An antibody against a bacterial DUF4325 domain-containing protein

A proline stands out on this bacterial DUF4325 domain-containing protein, at the start of a helix that follows a glycine-rich loop. An antibody Fv is modelled against this site. Every structure and binding effect here comes from computation, not measurement.

Target: MKFHVTIDVAADTGTRMDAEAGGPGPFIGHIVQRFRPAAFYVALDRRTMFLVIDFQGENEMGEFMAYISSRFDTYPVMTAVSDGAGFAAIAAHIRATVPGAP

Starting antibody: VH: QVQLVQSGGEVKKPGASVKVSCKASGYTFIGSKTSWVRQAPGQGLEWMGWINPNSGITNYEQKFQGRVTMTTDTSTGTAYMELRSLTSDDTAVYYCARSYYGAVVSIGEVQTTVWGQGTTVTVSS VL: DIQLTQSPDSLAVSLGERATINCKSSQSLPYDEDEPPQLAWYQQKPGQPPKLLIYWASFRASGVPDRFSGSGSGTDFTLTISSLQAEDVAVYYCQQTGKNPITFGGGTKVDIK

Predicted starting complex, target first:
């Protein structure tokens, strides 16, 4: 299941990371290697990361949330998402199983 | 496309100071550090320090502690490096560099590092 | 401080052959986590600033040809050019950004044999 993920880093956490030589680099590197996001963006005007992650199950999603809370001292905002083909399949299923659906 | 444009080369006498500028063209990243690196003729790369333009936090290599000052002007997107009490050993090309995070696409585009063109500082009597 | 020792100091390789450059750190990069090592490789041609080739030990920077690859962990890191081209004649530097002060290796000059 794919999620759009927003991670807002508080100012004090970001300042502590900036004092380290690599800044957030080690943590971004772990996210990229371990969770293999389909998309990764960094806001230009604030300490915010935007990701798209296809979690393979509840355990992987729980691991991700624990990592973000421990390293970035925040909870990610997560929204279930689909692409156009995935949405078409969901819509077809709804029409087949939900009475009165368009 | 981000470019770093540095001030022109300078010739200085021993004991003088030099101030090199580094202006980012294009969008300025909050949280990106500006690093300063020098290279003496025929020598390798030597890190001098970095500055975070938003917090003003600096980290200087111990060799330069007390003789270097790094500052930023966030209104212009310009970083400065001032080196004082120059000797002939300070003759080098001075570079600024910035790392940027974020890509539109694949994992391989998560980080970019941009370097200025270099500023030659010659210290001679 | 973390010292980086590159080997060899210079290397001559025939066109189309493999070039291998080593970088050893005095301390592990990283030490306590499964995070990627904060180690980069740069290419520098005469009269030019350094150009980033590899970051996080093994990630190829945008626009860098597939013949460049990075590997390694802990203290031992390698840059490999699988098939040397004429335009690859340069000096190569490793850099660590895991701990302050940030440090560079001494450089490896690559020439065509």

Numbering is sequential along each chain. Antibody residues are marked heavy-chain or light-chain, and all others belong to the target. Each mutant is made from and compared with the incumbent, the best design so far.

Light-chain Thr97, in CDR-L3, forms a backbone-to-backbone hydrogen bond with Gly22 in the target's loop. What does Thr97Ser do?

Prediction: The modelled interaction is essentially unchanged, and the starting design remains the incumbent. Serine makes the same bond, which apparently has no need of threonine's methyl group.

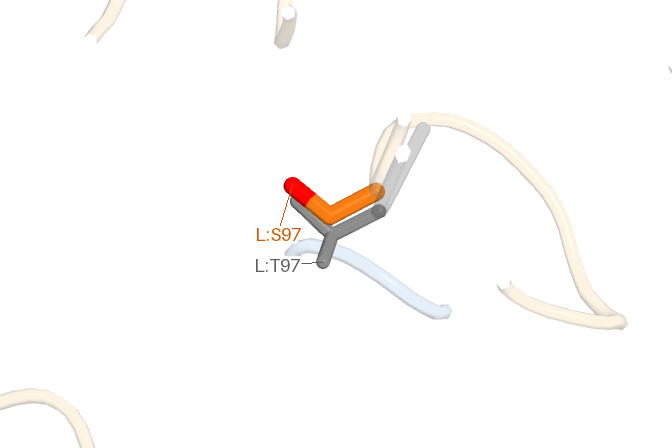
Light-chain Thr97Ser, with the old side chain gray and the new one orange; target residues, blue in these close-ups, are too distant to appear here. Each close-up shows one of several predicted models, with close polar atoms joined by dashes; a bond that most other predictions lack is treated as absent in the text.

Light-chain Pro36, in CDR-L1, rests against Gly29 and Gln33 on the target helix. How does Pro36Phe fare?

Prediction: It is predicted to stabilize the complex and is carried forward. Phenylalanine keeps both contacts, reaches His30 and forms a backbone hydrogen bond with the site's prominent proline, Pro26. Nearby, light-chain Asp34 gains a bond to Tyr67, while light-chain Glu35 loses one. The ring probably covers more of the helix, and removing proline frees a backbone NH to donate a bond.

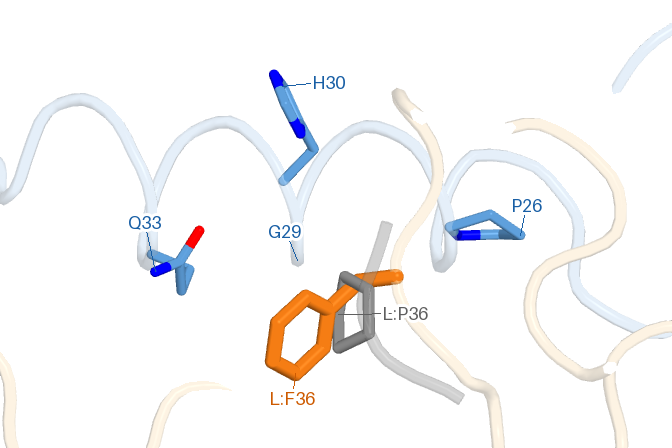
Light-chain Pro36Phe with target Pro26, Gly29, His30 and Gln33.

Heavy-chain Asn52, in CDR-H2, only grazes Asp18, and light-chain Thr97 still bonds to Gly22. What follows from heavy-chain Asn52Asp + light-chain Thr97Ser?

Prediction: The modelled interaction gets stronger, and both substitutions enter the incumbent. Serine keeps the Gly22 bond, but the new aspartate lies near the like charge of Asp18, so the direct contacts do not explain the gain. Neighbors may contribute: heavy-chain Lys33 now packs against Asp18, heavy-chain Trp50 meets Ala21, and light-chain Asn100 bonds to Glu20. The serine was neutral earlier, but the aspartate is never tested alone.

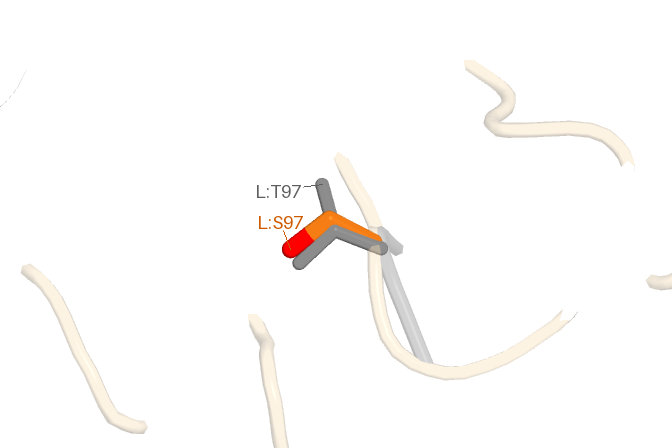
Light-chain Thr97Ser, with no target residue near enough to draw.

In CDR-L1, light-chain Glu33 brushes His30. Light-chain Asp34 bonds through its backbone to His30 and Tyr67, lies against Tyr67 and forms a salt bridge with Arg71. What about light-chain Glu33Asn + Asp34Met?

Prediction: The pair is predicted to destabilize the complex and is dropped. The asparagine's backbone bonds to His30, and methionine touches Tyr67 and Arg71, but the salt bridges from light-chain positions 34 and 35 both disappear. Removing two negative charges near an arginine plausibly costs more than the new contacts return.

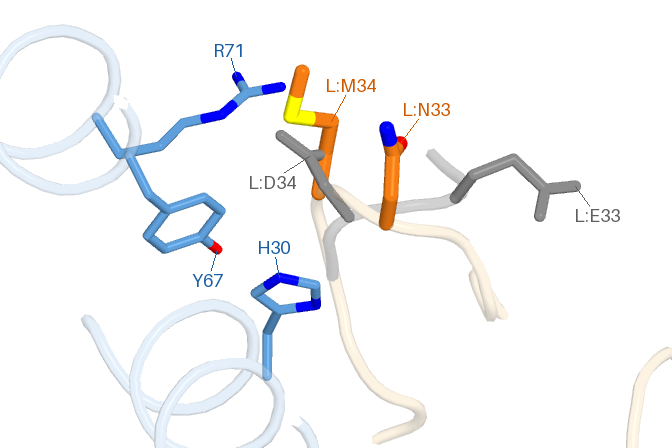
Light-chain Glu33Asn + Asp34Met with target His30, Tyr67 and Arg71.

Light-chain Lys99, in CDR-L3, lies against Glu20. Does Lys99His change anything?

Prediction: Modelled binding stays about level, so the incumbent stands. Histidine only skims Ala21, and light-chain Asn100 loses its contacts with Glu20. Those particular contacts seem dispensable.

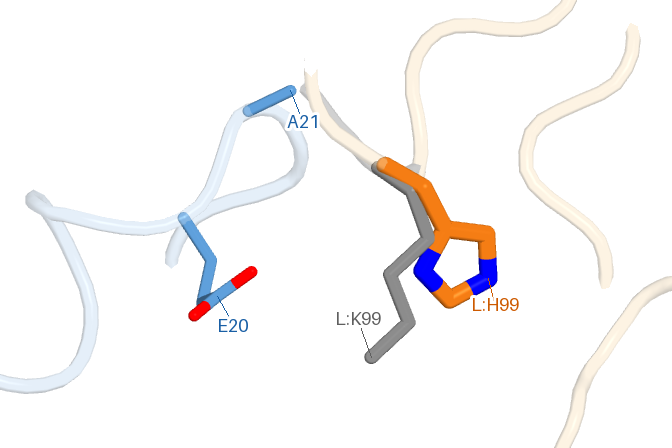
Light-chain Lys99His with target Glu20 and Ala21.

Heavy-chain Tyr101, in CDR-H3, bonds to the Gly25 backbone and packs against Ile28 and Val42. Light-chain Phe59, in CDR-L2, touches Val32. What is the effect of heavy-chain Tyr101Pro + light-chain Phe59Gly?

Prediction: The modelled interaction gets much weaker, and the mutant is discarded. Proline scarcely reaches Val42, and glycine makes no lasting contact. Stripping two aromatic rings from hydrophobic surface is the likely cause, though their shares cannot be separated.

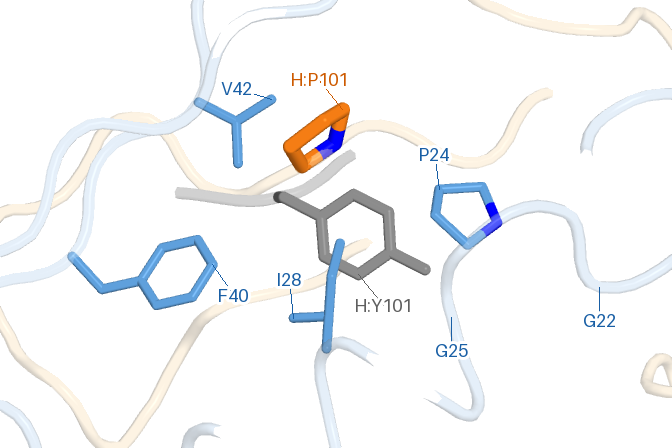
Heavy-chain Tyr101Pro with target residues including Gly25, Ile28 and Val42.

Heavy-chain Asn54, in CDR-H2, makes glancing contact with Arg47. How does Asn54Tyr compare?

Prediction: No appreciable change in stability is predicted, and asparagine stays. The tyrosine does lie against Arg47, but covering a flexible, charged loop residue may be worth little.

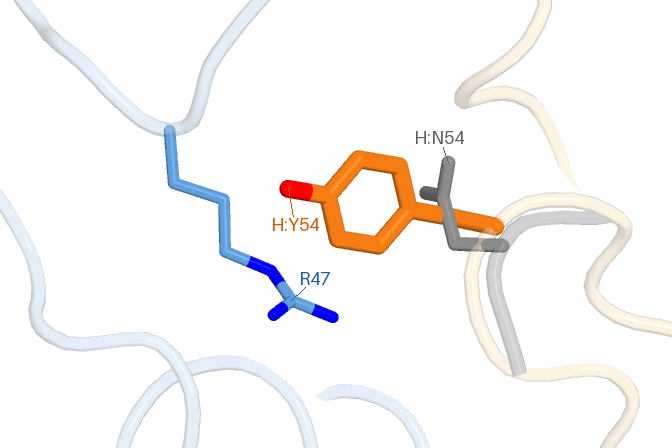
Heavy-chain Asn54Tyr with target Arg47.

Heavy-chain Lys33, in CDR-H1, packs against Asp18 and hydrogen-bonds to the backbones of Asp18 and Glu20. What happens with Lys33Arg?

Prediction: Arginine is predicted to destabilize the complex severely and is not kept. It adds a bond to the Ala21 backbone but stops packing against Asp18. Heavy-chain Trp50 loses Ala21, and light-chain Trp56 and Phe59 lose Val32. The bulkier guanidinium group may fit the loop only by shifting the rest of the interface.

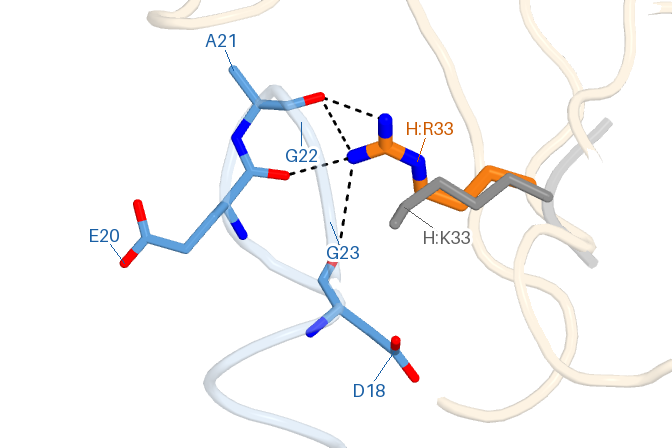
Heavy-chain Lys33Arg with the target stretch from Asp18 to Gly23.

Light-chain Asn100, in CDR-L3, hydrogen-bonds to Glu20 and the backbones of Ala19 and Ala21, and packs against Glu20 and Ala21. Where does Asn100Thr lead?

Prediction: To a far weaker modelled interaction, so asparagine is retained. Threonine merely touches Ala21, and light-chain Gly98 loses its backbone bond with Gly22. The shorter, branched side chain probably cannot reach the loop's backbone as the amide does. Since the Glu20 contacts were lost harmlessly with light-chain Lys99His, the bonds to the two alanines look more important.

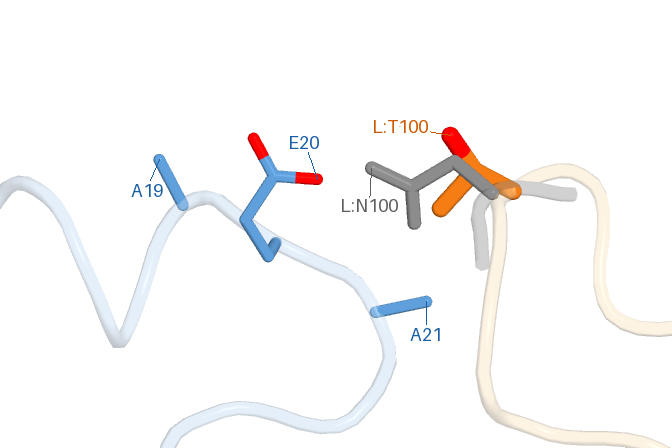
Light-chain Asn100Thr with target Ala19, Glu20 and Ala21.

Light-chain Asp32, in CDR-L1, forms a salt bridge with Arg71, and light-chain Ser97 bonds to Gly22. What comes of light-chain Asp32Leu + Ser97Thr?

Prediction: A large destabilization is predicted, and neither is adopted. Leucine finds no stable partner. Threonine keeps the Gly22 bond, although neighboring CDR-L3 contacts fall away. Serine and threonine were interchangeable in the starting design, so suspicion falls on the lost salt bridge, without proof.

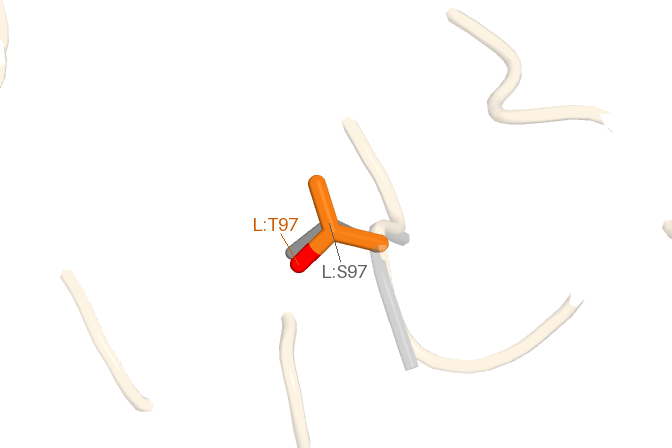
Light-chain Ser97Thr, with no target residue within drawing range.

Heavy-chain Tyr101 contacts Gly25, Ile28 and Val42, while light-chain Glu35, in CDR-L1, lies against Pro26 and Phe27 and pairs with Arg71. How does heavy-chain Tyr101Asn + light-chain Glu35Asp do?

Prediction: The modelled interaction is much weaker, and the incumbent holds. The antibody cannot be placed reliably, so its new contacts are unknown. Both side chains shrink, which could cost hydrophobic packing and reach toward Arg71, but this is conjecture.

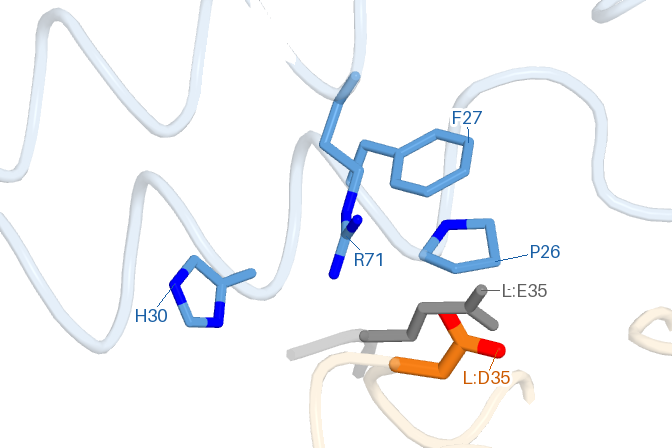
Light-chain Glu35Asp with target Pro26, Phe27, His30 and Arg71.

Light-chain Asp34 engages His30, Tyr67 and Arg71, and light-chain Ser97 bonds to Gly22. What do light-chain Asp34Glu + Ser97Arg bring?

Prediction: Together they are predicted to destabilize the complex greatly and are set aside. Glutamate keeps His30 and the salt bridge but loses Tyr67. Arginine keeps the Gly22 bond, while the next three light-chain residues lose contacts with Gly22 or Glu20. Either the longer acid or crowding by arginine could be responsible.

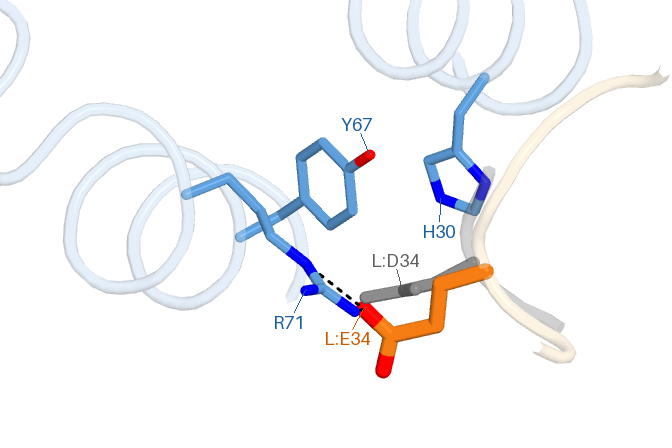
Light-chain Asp34Glu with target His30, Tyr67 and Arg71.

Heavy-chain Ala103, in CDR-H3, touches Tyr41 on a target strand. What is the result of Ala103Asn?

Prediction: The modelled interaction gets stronger, and this mutant becomes the incumbent. Asparagine trades the Tyr41 contact for a backbone-to-backbone bond with Phe40, while heavy-chain Tyr27 loses Leu44. Alanine made the same bond in the starting design, so any benefit is probably indirect, perhaps through the loop's conformation.

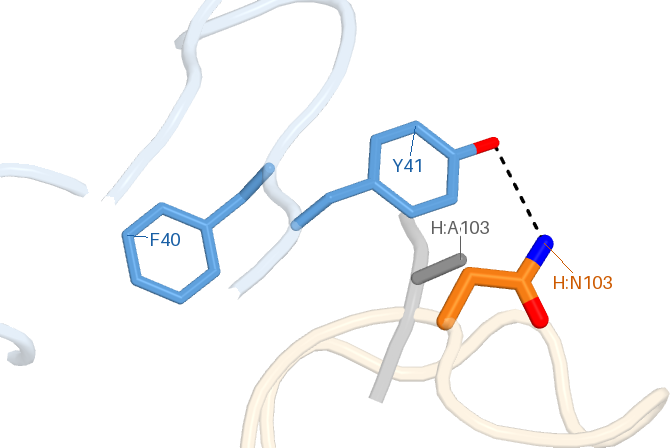
Heavy-chain Ala103Asn with target Phe40 and Tyr41.

Light-chain Phe36 bonds to the Pro26 backbone and covers Gly29, His30 and Gln33. What does Phe36Pro do in this setting?

Prediction: The reversal is predicted to destabilize the complex sharply, so phenylalanine stays. Proline touches only Gly29 and Gln33, and light-chain Asp34 loses Tyr67 and Arg71. This suggests that phenylalanine both binds the helix and helps position the acidic part of CDR-L1.

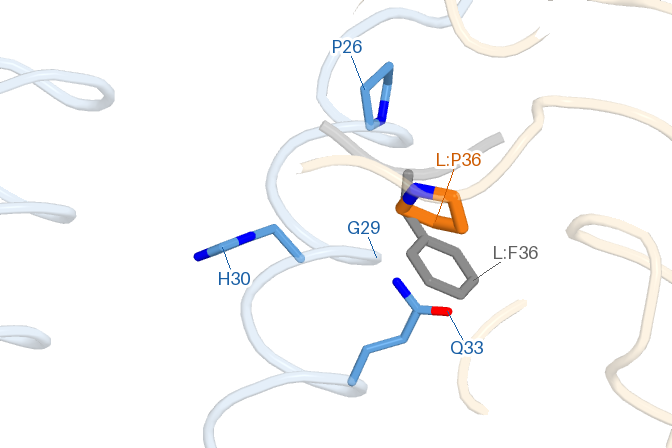
Light-chain Phe36Pro with target Pro26, Gly29, His30 and Gln33.

Heavy-chain Ile30, in CDR-H1, sits against Val42, Arg47 and Met49, and light-chain Glu35 meets Pro26, Phe27 and Arg71. What about heavy-chain Ile30Trp + light-chain Glu35Phe?

Prediction: The modelled interaction weakens greatly, and both are rejected. Tryptophan keeps Arg47 and bonds to Asp18, but exchanges Val42 and Met49 for Val9 and Pro24. Phenylalanine retains Pro26 and Phe27 but cannot form the salt bridge. A displaced hydrophobic contact, the missing charge or both may be to blame.

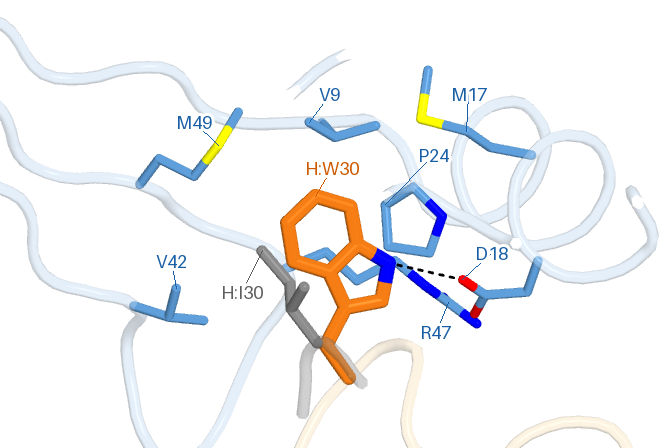
Heavy-chain Ile30Trp with target residues including Val9, Asp18, Pro24, Val42, Arg47 and Met49.

Heavy-chain Lys33 still contacts Asp18 and Glu20. How does Lys33Arg behave now that the incumbent carries heavy-chain Asn103?

Prediction: Again the complex is predicted to be far less stable, and lysine remains. Arginine adds the Ala21 bond and heavy-chain Asp52 gains a salt bridge with Arg47, but light-chain Glu35 loses Phe27 and Arg71, and light-chain Phe36 loses its Pro26 bond. Distant losses in both attempts suggest that arginine shifts the whole pose.

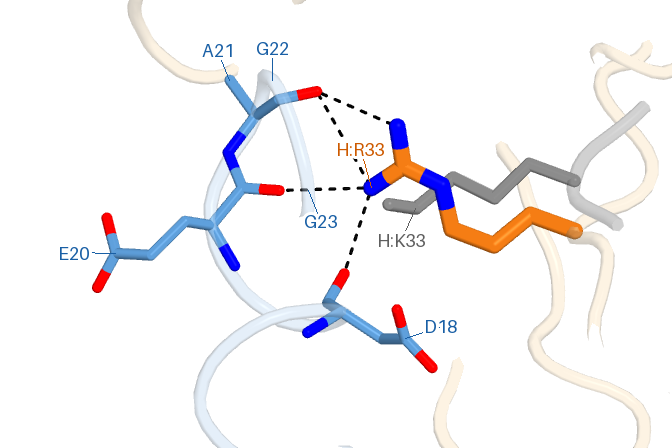
Heavy-chain Lys33Arg beside target Asp18, Glu20, Ala21, Gly22 and Gly23.

Light-chain Glu35 packs against Pro26 and Phe27 and pairs with Arg71. What is the effect of Glu35Gln?

Prediction: The modelled interaction gets much weaker, so glutamate is kept. Glutamine preserves the packing but loses the salt bridge, and some contacts with the Asp18 to Gly22 stretch go too. With size nearly unchanged, charge is the likely cause. The aspartate tried earlier kept the charge but came with a second substitution, so the need for length remains uncertain.

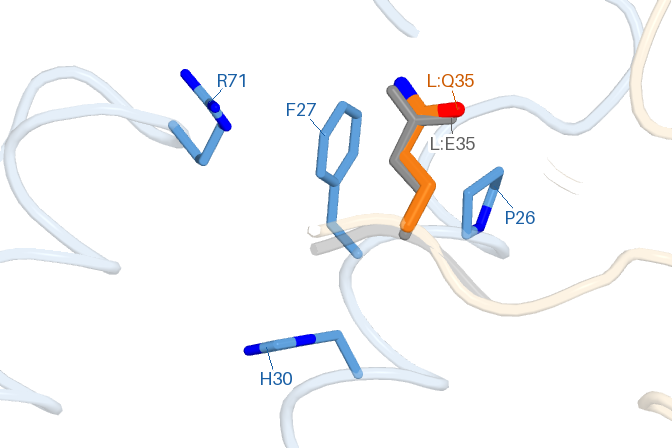
Light-chain Glu35Gln with target Pro26, Phe27, His30 and Arg71.

The best design overall carries heavy-chain Asn52Asp + Ala103Asn and light-chain Pro36Phe + Thr97Ser. It is predicted to form a far more stable complex than the starting antibody, with a confidently modelled interface.

Final antibody: VH: QVQLVQSGGEVKKPGASVKVSCKASGYTFIGSKTSWVRQAPGQGLEWMGWIDPNSGITNYEQKFQGRVTMTTDTSTGTAYMELRSLTSDDTAVYYCARSYYGNVVSIGEVQTTVWGQGTTVTVSS VL: DIQLTQSPDSLAVSLGERATINCKSSQSLPYDEDEFPQLAWYQQKPGQPPKLLIYWASFRASGVPDRFSGSGSGTDFTLTISSLQAEDVAVYYCQQSGKNPITFGGGTKVDIK

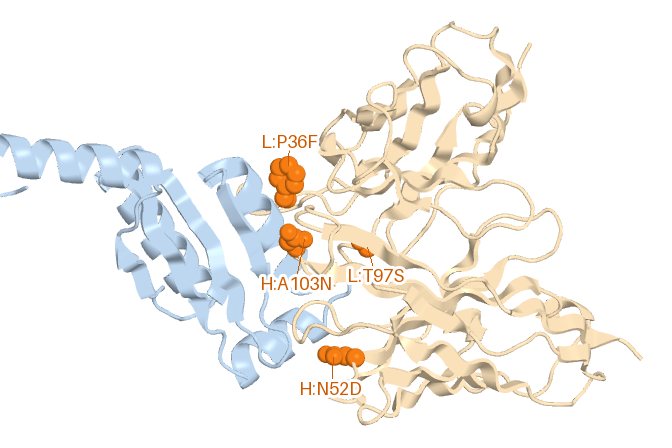
The final complex, with the target pale blue, the antibody pale orange and side chains that differ from the start as orange spheres.

Around Arg71, the predictions favor a cluster of acids: light-chain Glu35 most clearly, and probably Asp32 and Asp34. Along the helix from Gly25 to Gln33 they favor aromatic cover, above all light-chain Phe36 with its free backbone NH. Heavy-chain Tyr101 and light-chain Phe59 probably help, though they were changed only in pairs of substitutions.

The stretch from Asp18 to Gly22 favors well-fitted hydrogen-bond donors to its backbone, namely heavy-chain Lys33 and light-chain Asn100. Heavy-chain Asn103 is preferred to alanine beside Phe40, and heavy-chain Asp52 is supported only in company with light-chain Ser97. Heavy-chain position 54 and light-chain position 99 show some tolerance.

The predictions argue against removing charge near Arg71, putting proline at light-chain position 36, stripping the aromatic rings, or assuming that a similar side chain, such as arginine for heavy-chain Lys33, will fit as well.